Nanobody design against a MarR family transcriptional regulator from Sulfolobaceae

Target sequence: MINMLKQKRYLLFSPEGEILIFLYKNPGFHNIDEISESTRIPRSTISQKIPELQIYELIEVEQREEKRGKLTKTITYVKLSDKGKEFVKNKLKEL

Starting nanobody, numbered sequentially along its chain: DVQLQASGGGSVQAGGSLRLSCVASQNITSFLMMGWYRQVPGSQRERVALIIDDDTNYAGSVEGRFTISRDNAKNSIYLQMNNLKPEDSAVYYCRAVDLGSYWGQGTQVTVSS

Backbone model:
Amino acid sequence: MINMLKQKRYLLFSPEGEILIFLYKNPGFHNIDEISESTRIPRSTISQKIPELQIYELIEVEQREEKRGKLTKTITYVKLSDKGKEFVKNKLKEL
Amino acid sequence: DVQLQASGGGSVQAGGSLRLSCVASQNITSFLMMGWYRQVPGSQRERVALIIDDDTNYAGSVEGRFTISRDNAKNSIYLQMNNLKPEDSAVYYCRAVDLGSYWGQGTQVTVSS
Repeated sequence: MINMLKQKRYLLFSPEGEILIFLYKNPGFHNIDEISESTRIPRSTISQKIPELQIYELIEVEQREEKRGKLTKTITYVKLSDKGKEFVKNKLKEL
Repeated sequence: DVQLQASGGGSVQAGGSLRLSCVASQNITSFLMMGWYRQVPGSQRERVALIIDDDTNYAGSVEGRFTISRDNAKNSIYLQMNNLKPEDSAVYYCRAVDLGSYWGQGTQVTVSS
């Protein structure tokens, strides 16, 4: 995590970076399935990275109740925060 | 793959102006960033101007004299270079960044004192 924030090119070659780039290109909240489908990163890897990105305030996280057939499920949605937008822009400028 | 074609270089007297163009082979709205870099022999390529969405960023040595712009309909970015100085002489390269980094072939700018 800390190394991701310091490395100039890590944004383009890490799962954390690819998640942030997806959210930068696609504003608003997205669930983990959407992110996994677009980035080709496994759902489990995305789920593992979300708490780390949230602690650094790079993403905002919402839990939403959704009906899936007869059941109600809690679905995690994430979007890029304002700090996350600036982080991505600054990493791009370092290229 | 992505192809970038830079043009518009040439020779000009100090104080003059040039406009560089860079045409991409795909829709430029898909890139995270586009920009202009320049290189003199024996030195590293240096950033000149970047465009990220609607935000622009300039090297201090060119700020106020150079303007980067984008025309999405023509899949192009431009660099308007005013009040050119001999130290602006270089090969200018356009760059586009997505998950990869793509470079155009350079266009030579030569500014005579």

All structures and binding outcomes described here are computed predictions, not measurements.

Problem: With the starting nanobody as the reference, what does L32Q+N57R do?

Solution: Predicted affinity is much lower. In the reference, L32 of CDR1 nestles among target I21, Y24, K25 and L92, while N57 of CDR2 rests against target K93. The variant cannot be placed reliably. Glutamine may be too polar for that patch, or arginine may repel the lysine; this round cannot separate the two.

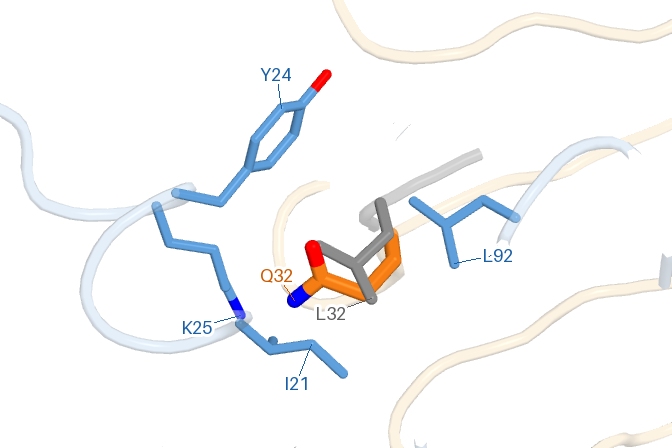
L32Q near target I21, Y24, K25 and L92, with the old side chain gray, the new one orange and target residues blue. In every panel, a dashed line is a polar contact in that particular model; the discussion ignores those that don't recur across predictions.

Problem: How does L32F+L50I fare?

Solution: It underperforms badly in silico, with no dependable binding mode. L50, in CDR2, originally lies against target K93. Both replacements stay hydrophobic, so shape is the likelier difficulty, whether the ring at 32 or the altered branching at 50.

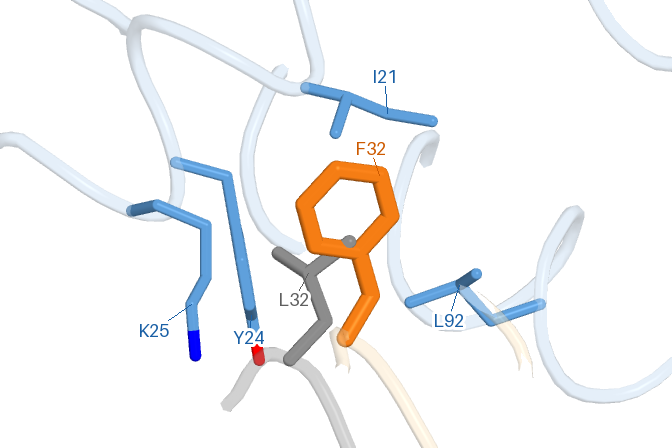
L32F with target I21, Y24, K25 and L92.

Problem: What happens with L50Y+L99Y?

Solution: Predicted affinity increases, and this variant becomes the reference. In CDR3, L99 only grazes target L12 and I21, whereas Y99 settles against target E18 and I21. Y50 is more distant from target K93 than the leucine was, and the nanobody shifts, taking N57 off that lysine too. The contacts suggest that the larger ring at 99 supplies the gain, though neither replacement is tested alone.

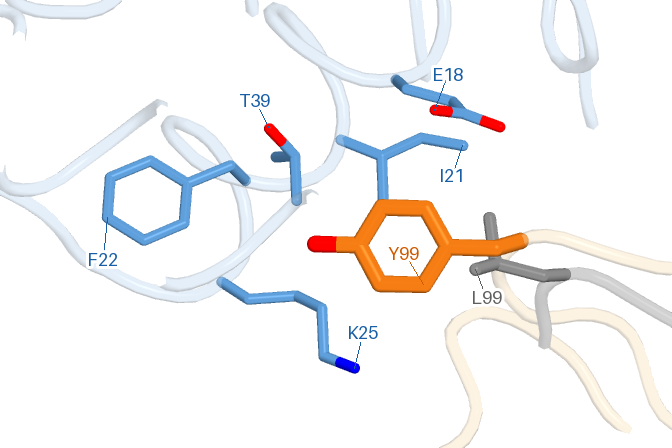
L99Y with target E18, I21, F22, K25 and T39.

Problem: What is the effect of M33W+D53W?

Solution: The pair ranks far lower than the reference and yields no trustworthy complex. M33 of CDR1 ordinarily leans on target L92. D53 of CDR2 lies against target Y24, hydrogen bonds to it and forms a salt bridge with target K89. Tryptophan cannot supply that charge, and its bulk could crowd either position.

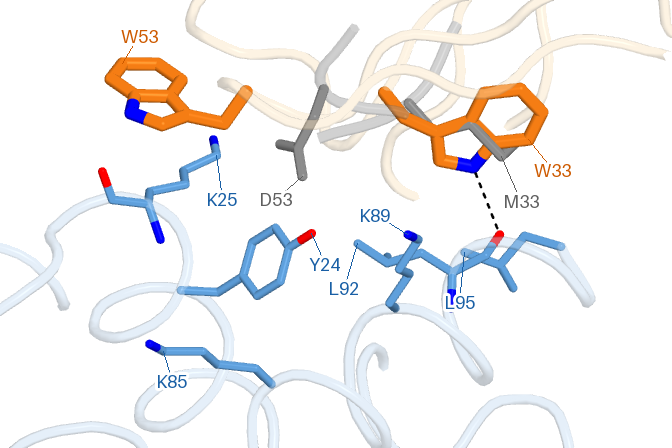
D53W and M33W with target Y24, K25, K85, K89, L92 and L95.

Problem: Where does R95F+G100E rank?

Solution: It ranks lower. The nanobody's R95, in CDR3, hydrogen bonds to the backbone of L95, the last residue of the target sequence; phenylalanine has no donor and makes no lasting contact. Nearby, E100 sits against target F13, which glycine only brushed. Nanobody R47 picks up a bond to the target L95 backbone and Y99 meets target K25, but these additions apparently fall short.

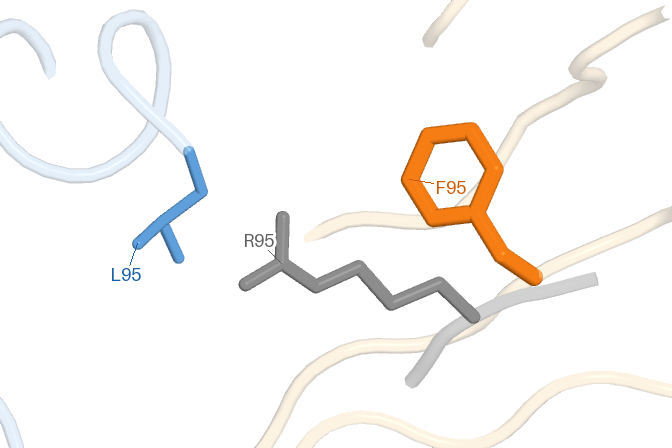
R95F beside target L95.

Problem: How does Y50E compare with the reference?

Solution: Predicted affinity decreases sharply, and the complex can no longer be modelled with confidence. Y50 has only a glancing contact with target K93, so the contacts do not explain a loss this large. A nearby lysine evidently does not guarantee that an acidic side chain will help.

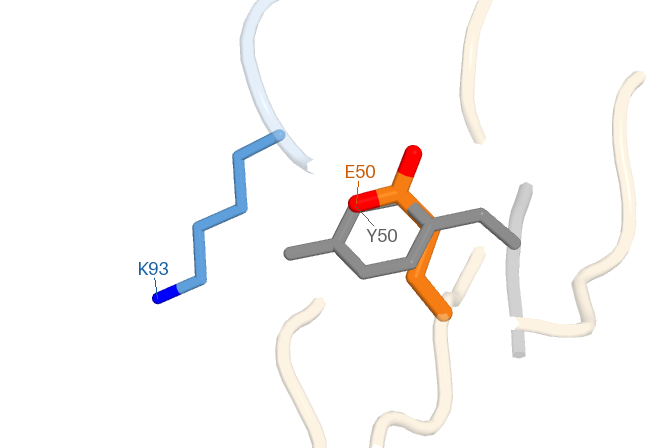
Y50E beside target K93.

Problem: What does R95T do by itself?

Solution: It underperforms in silico. Threonine loses the hydrogen bond to the target L95 backbone and has no stable partner, probably because it is too short. Nanobody M33 and R47 close in on target L95, with R47 bonding to its backbone, yet they do not make up the difference.

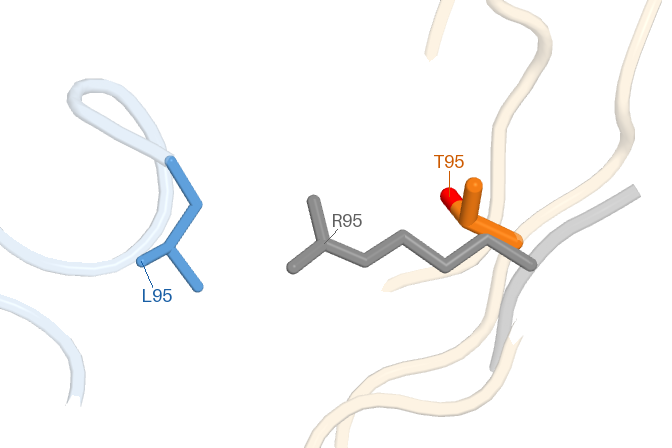
R95T beside target L95.

Problem: How does L32R change the prediction?

Solution: Predicted affinity is far lower, and no reliable binding geometry emerges. Arginine brings a long, positively charged side chain to the spot where leucine meets target I21, Y24, K25 and L92. Burying that charge among hydrophobic groups and next to a lysine is probably costly.

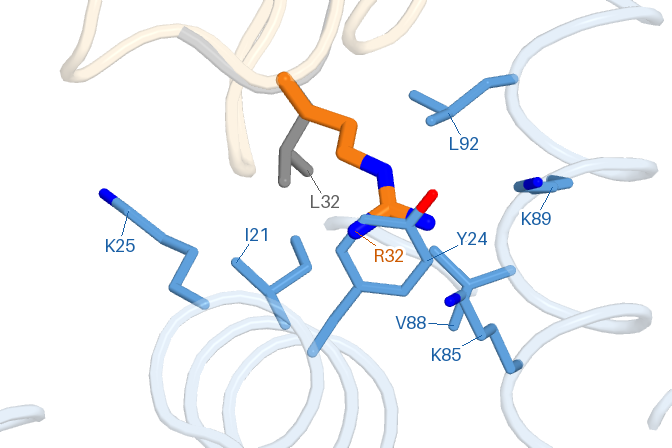
L32R, laid onto the earlier design's pose, with target I21, Y24, K25, K85, V88, K89 and L92.

Problem: What follows from L32I?

Solution: It outperforms the reference in silico and takes its place, so later rounds carry L32I+L50Y+L99Y. Isoleucine touches the same target residues as leucine, I21, Y24, K25 and L92, while nanobody D98 loses a salt bridge to target K25. The contacts alone do not explain the gain; branching closer to the backbone may simply fit this patch better.

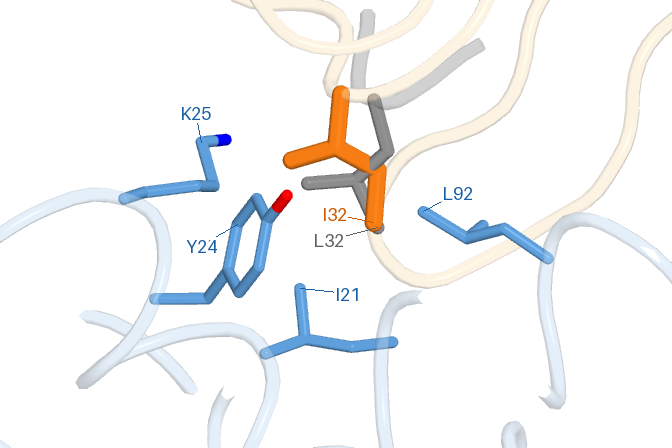
L32I with target I21, Y24, K25 and L92.

Problem: How does Y99H perform?

Solution: It ranks much lower. In the current reference, Y99 spans target E18, I21, F22 and T39. Histidine keeps the others but misses T39, and nanobody I32 slips off target K25. The smaller, more polar ring seems to fill the site less well.

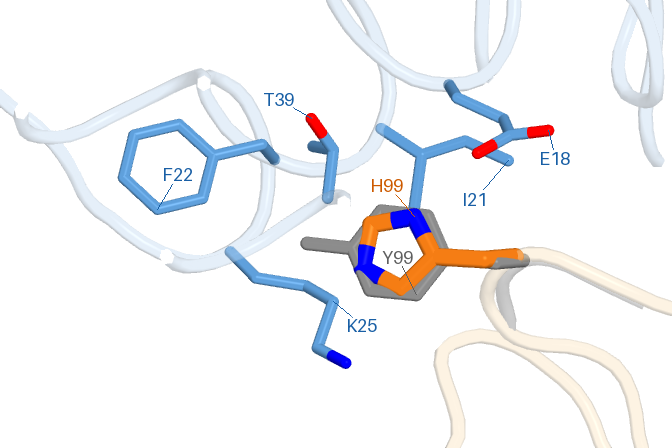
Y99H with target E18, I21, F22, K25 and T39.

Problem: And Y99R?

Solution: Predicted affinity decreases steeply. Arginine lies along target E18 and T39, making a salt bridge to the former and a hydrogen bond to the backbone of the latter. However, it gives up tyrosine's contact with target I21 and F22, and nanobody I32 again leaves target K25. The new polar bonds appear to be a poor trade for that hydrophobic contact.

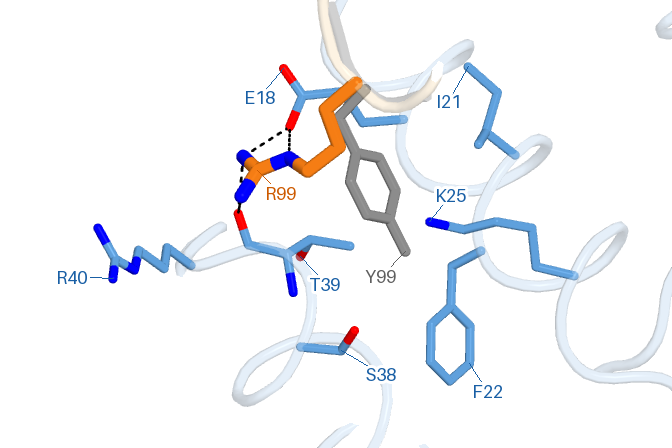
Y99R with target E18, I21, F22, K25, S38, T39 and R40.

Problem: What does D98Q do?

Solution: Predicted affinity is about the same, and the reference is kept. D98 of CDR3 skims target F13, I21 and K25; glutamine skims only I21. A backbone hydrogen bond to target K25 passes from nanobody S30 to T29 and F31, and Y99 gains a hydrogen bond to target S38. The charge at 98 thus seems dispensable.

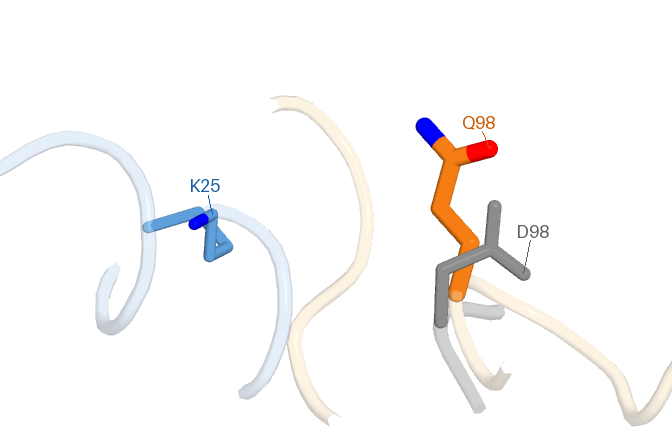
D98Q beside target K25.

Problem: How does R95S compare?

Solution: Predicted affinity is lower. Arginine both rests against target L95 and bonds to its backbone, while serine does neither. Nanobody V97 gains contact with target L92, but as with threonine, a short hydroxyl side chain seems unable to span the gap.

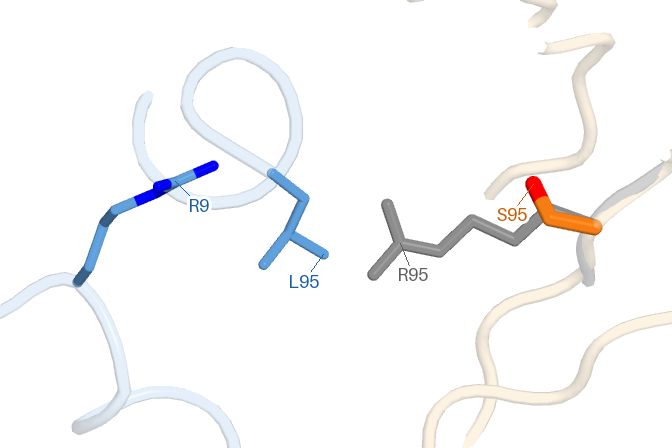
R95S with target R9 and L95.

Problem: What comes of M33A+D98T?

Solution: The variant ranks far lower, and its placement on the target is uncertain. Alanine removes most of the side chain that meets target L92, while threonine replaces an aspartate with only faint contacts. Since position 98 tolerates glutamine, M33A is the likelier cause, but it is not isolated here.

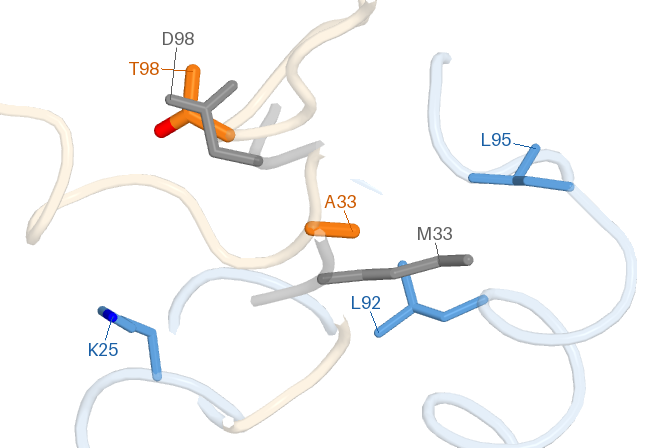
D98T and M33A with target K25, L92 and L95.

Problem: How does I32M+D53Y fare?

Solution: It underperforms heavily in silico, without a credible bound arrangement. Flexible, unbranched methionine replaces the isoleucine held among target I21, Y24, K25 and L92. Tyrosine removes the carboxylate that engages target Y24 and K89. Either change could be responsible.

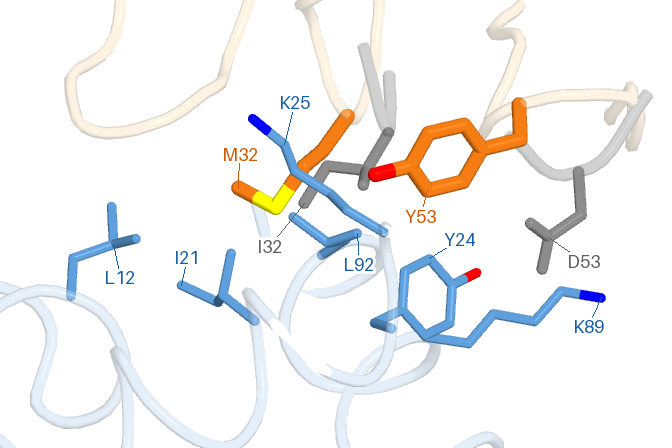
I32M and D53Y with target L12, I21, Y24, K25, K89 and L92.

Problem: What is the outcome of Y99F?

Solution: Predicted affinity is much lower. Phenylalanine still meets target E18, I21, F22 and T39, and nanobody M33 even gains contact with target L95, so the contacts do not account for the drop. Only the hydroxyl is missing, which implies that it matters, perhaps through a polar interaction like the one with target S38 in the D98Q round.

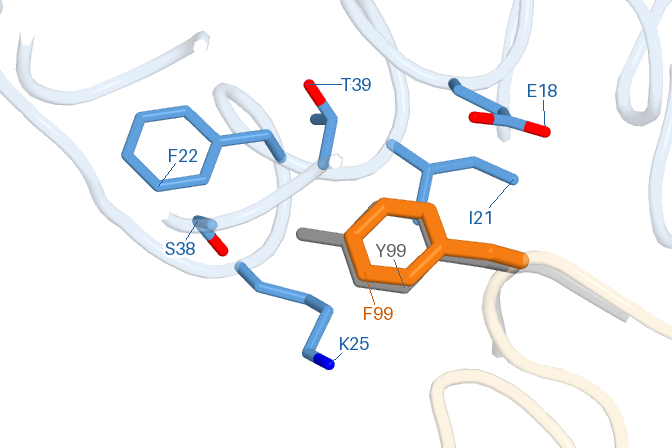
Y99F with target E18, I21, F22, K25, S38 and T39.

Problem: Where does R95K+G100D stand?

Solution: It ranks lower. Lysine preserves the hydrogen bond to the target L95 backbone but loses arginine's broader contact with that residue. D100 makes only light contact with target R9, Y10 and F13, where glycine brushed F13. Lysine may be an incomplete substitute, or the loop may prefer glycine at 100.

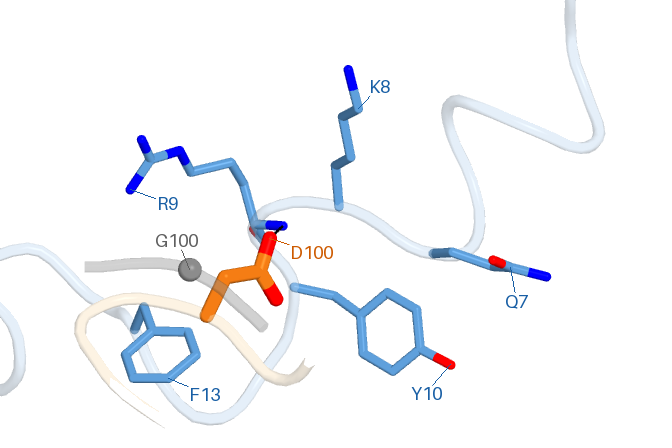
G100D with target Q7, K8, R9, Y10 and F13.

Problem: What does I32V do?

Solution: Predicted affinity is essentially unchanged, so I32 stays. Valine still reaches target I21, Y24, K25 and L92, while nanobody M33 adds contact with target L95, and I52 with target K89 and K93. Valine shares isoleucine's branching near the backbone, supporting the idea that this shape suits the patch.

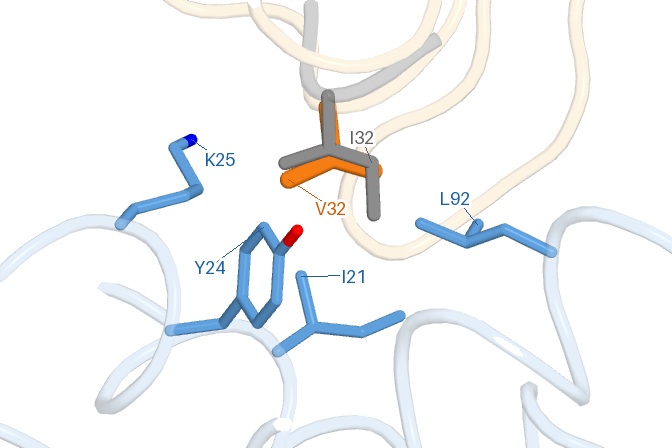
I32V with target I21, Y24, K25 and L92.

Problem: How does R95I perform?

Solution: Predicted affinity decreases markedly. Isoleucine cannot reproduce arginine's hydrogen bond and has no persistent contact with the target. Nanobody V97 reaches target L92 and D98 regains its salt bridge with target K25, to little avail. Why this costs more than serine or threonine is unclear from the contacts.

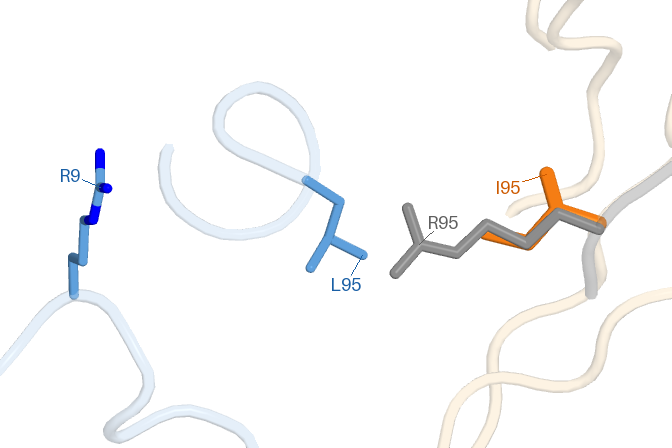
R95I with target R9 and L95.

The best design overall carries L32I+L50Y+L99Y and ranks far higher than the start, with a moderately confident predicted interface.

Final nanobody: DVQLQASGGGSVQAGGSLRLSCVASQNITSFIMMGWYRQVPGSQRERVAYIIDDDTNYAGSVEGRFTISRDNAKNSIYLQMNNLKPEDSAVYYCRAVDYGSYWGQGTQVTVSS

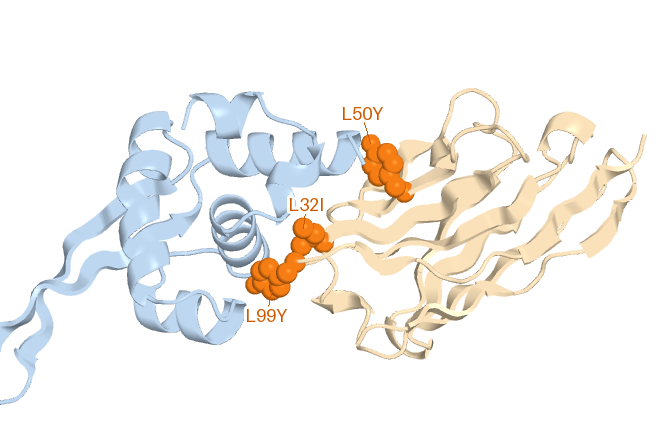
The whole final complex, with the target pale blue, the nanobody pale orange and side chains that differ from the start as orange spheres.

The predictions favor a compact, branched hydrophobic residue at nanobody position 32, isoleucine or valine, against target I21, Y24, K25 and L92. At 99 they favor tyrosine, covering target E18, I21, F22 and T39; even phenylalanine is a poor substitute. At 95 they favor arginine, long enough to lie against target L95 and hydrogen bond to its backbone.

Around these positions, nanobody Y37 and R47 bond to the backbone near the target's end, S30 bonds to target K25, I52 meets target L92, and V97 and S101 meet target F13. M33 against target L92 and D53 against target Y24 and K89 look worth keeping, as does G100, though all are changed only in pairs. Position 98 accepts glutamine. The predictions argue against arginine at 32, glutamate at 50, short or hydrophobic residues at 95, and exchanging the ring at 99 for a salt bridge.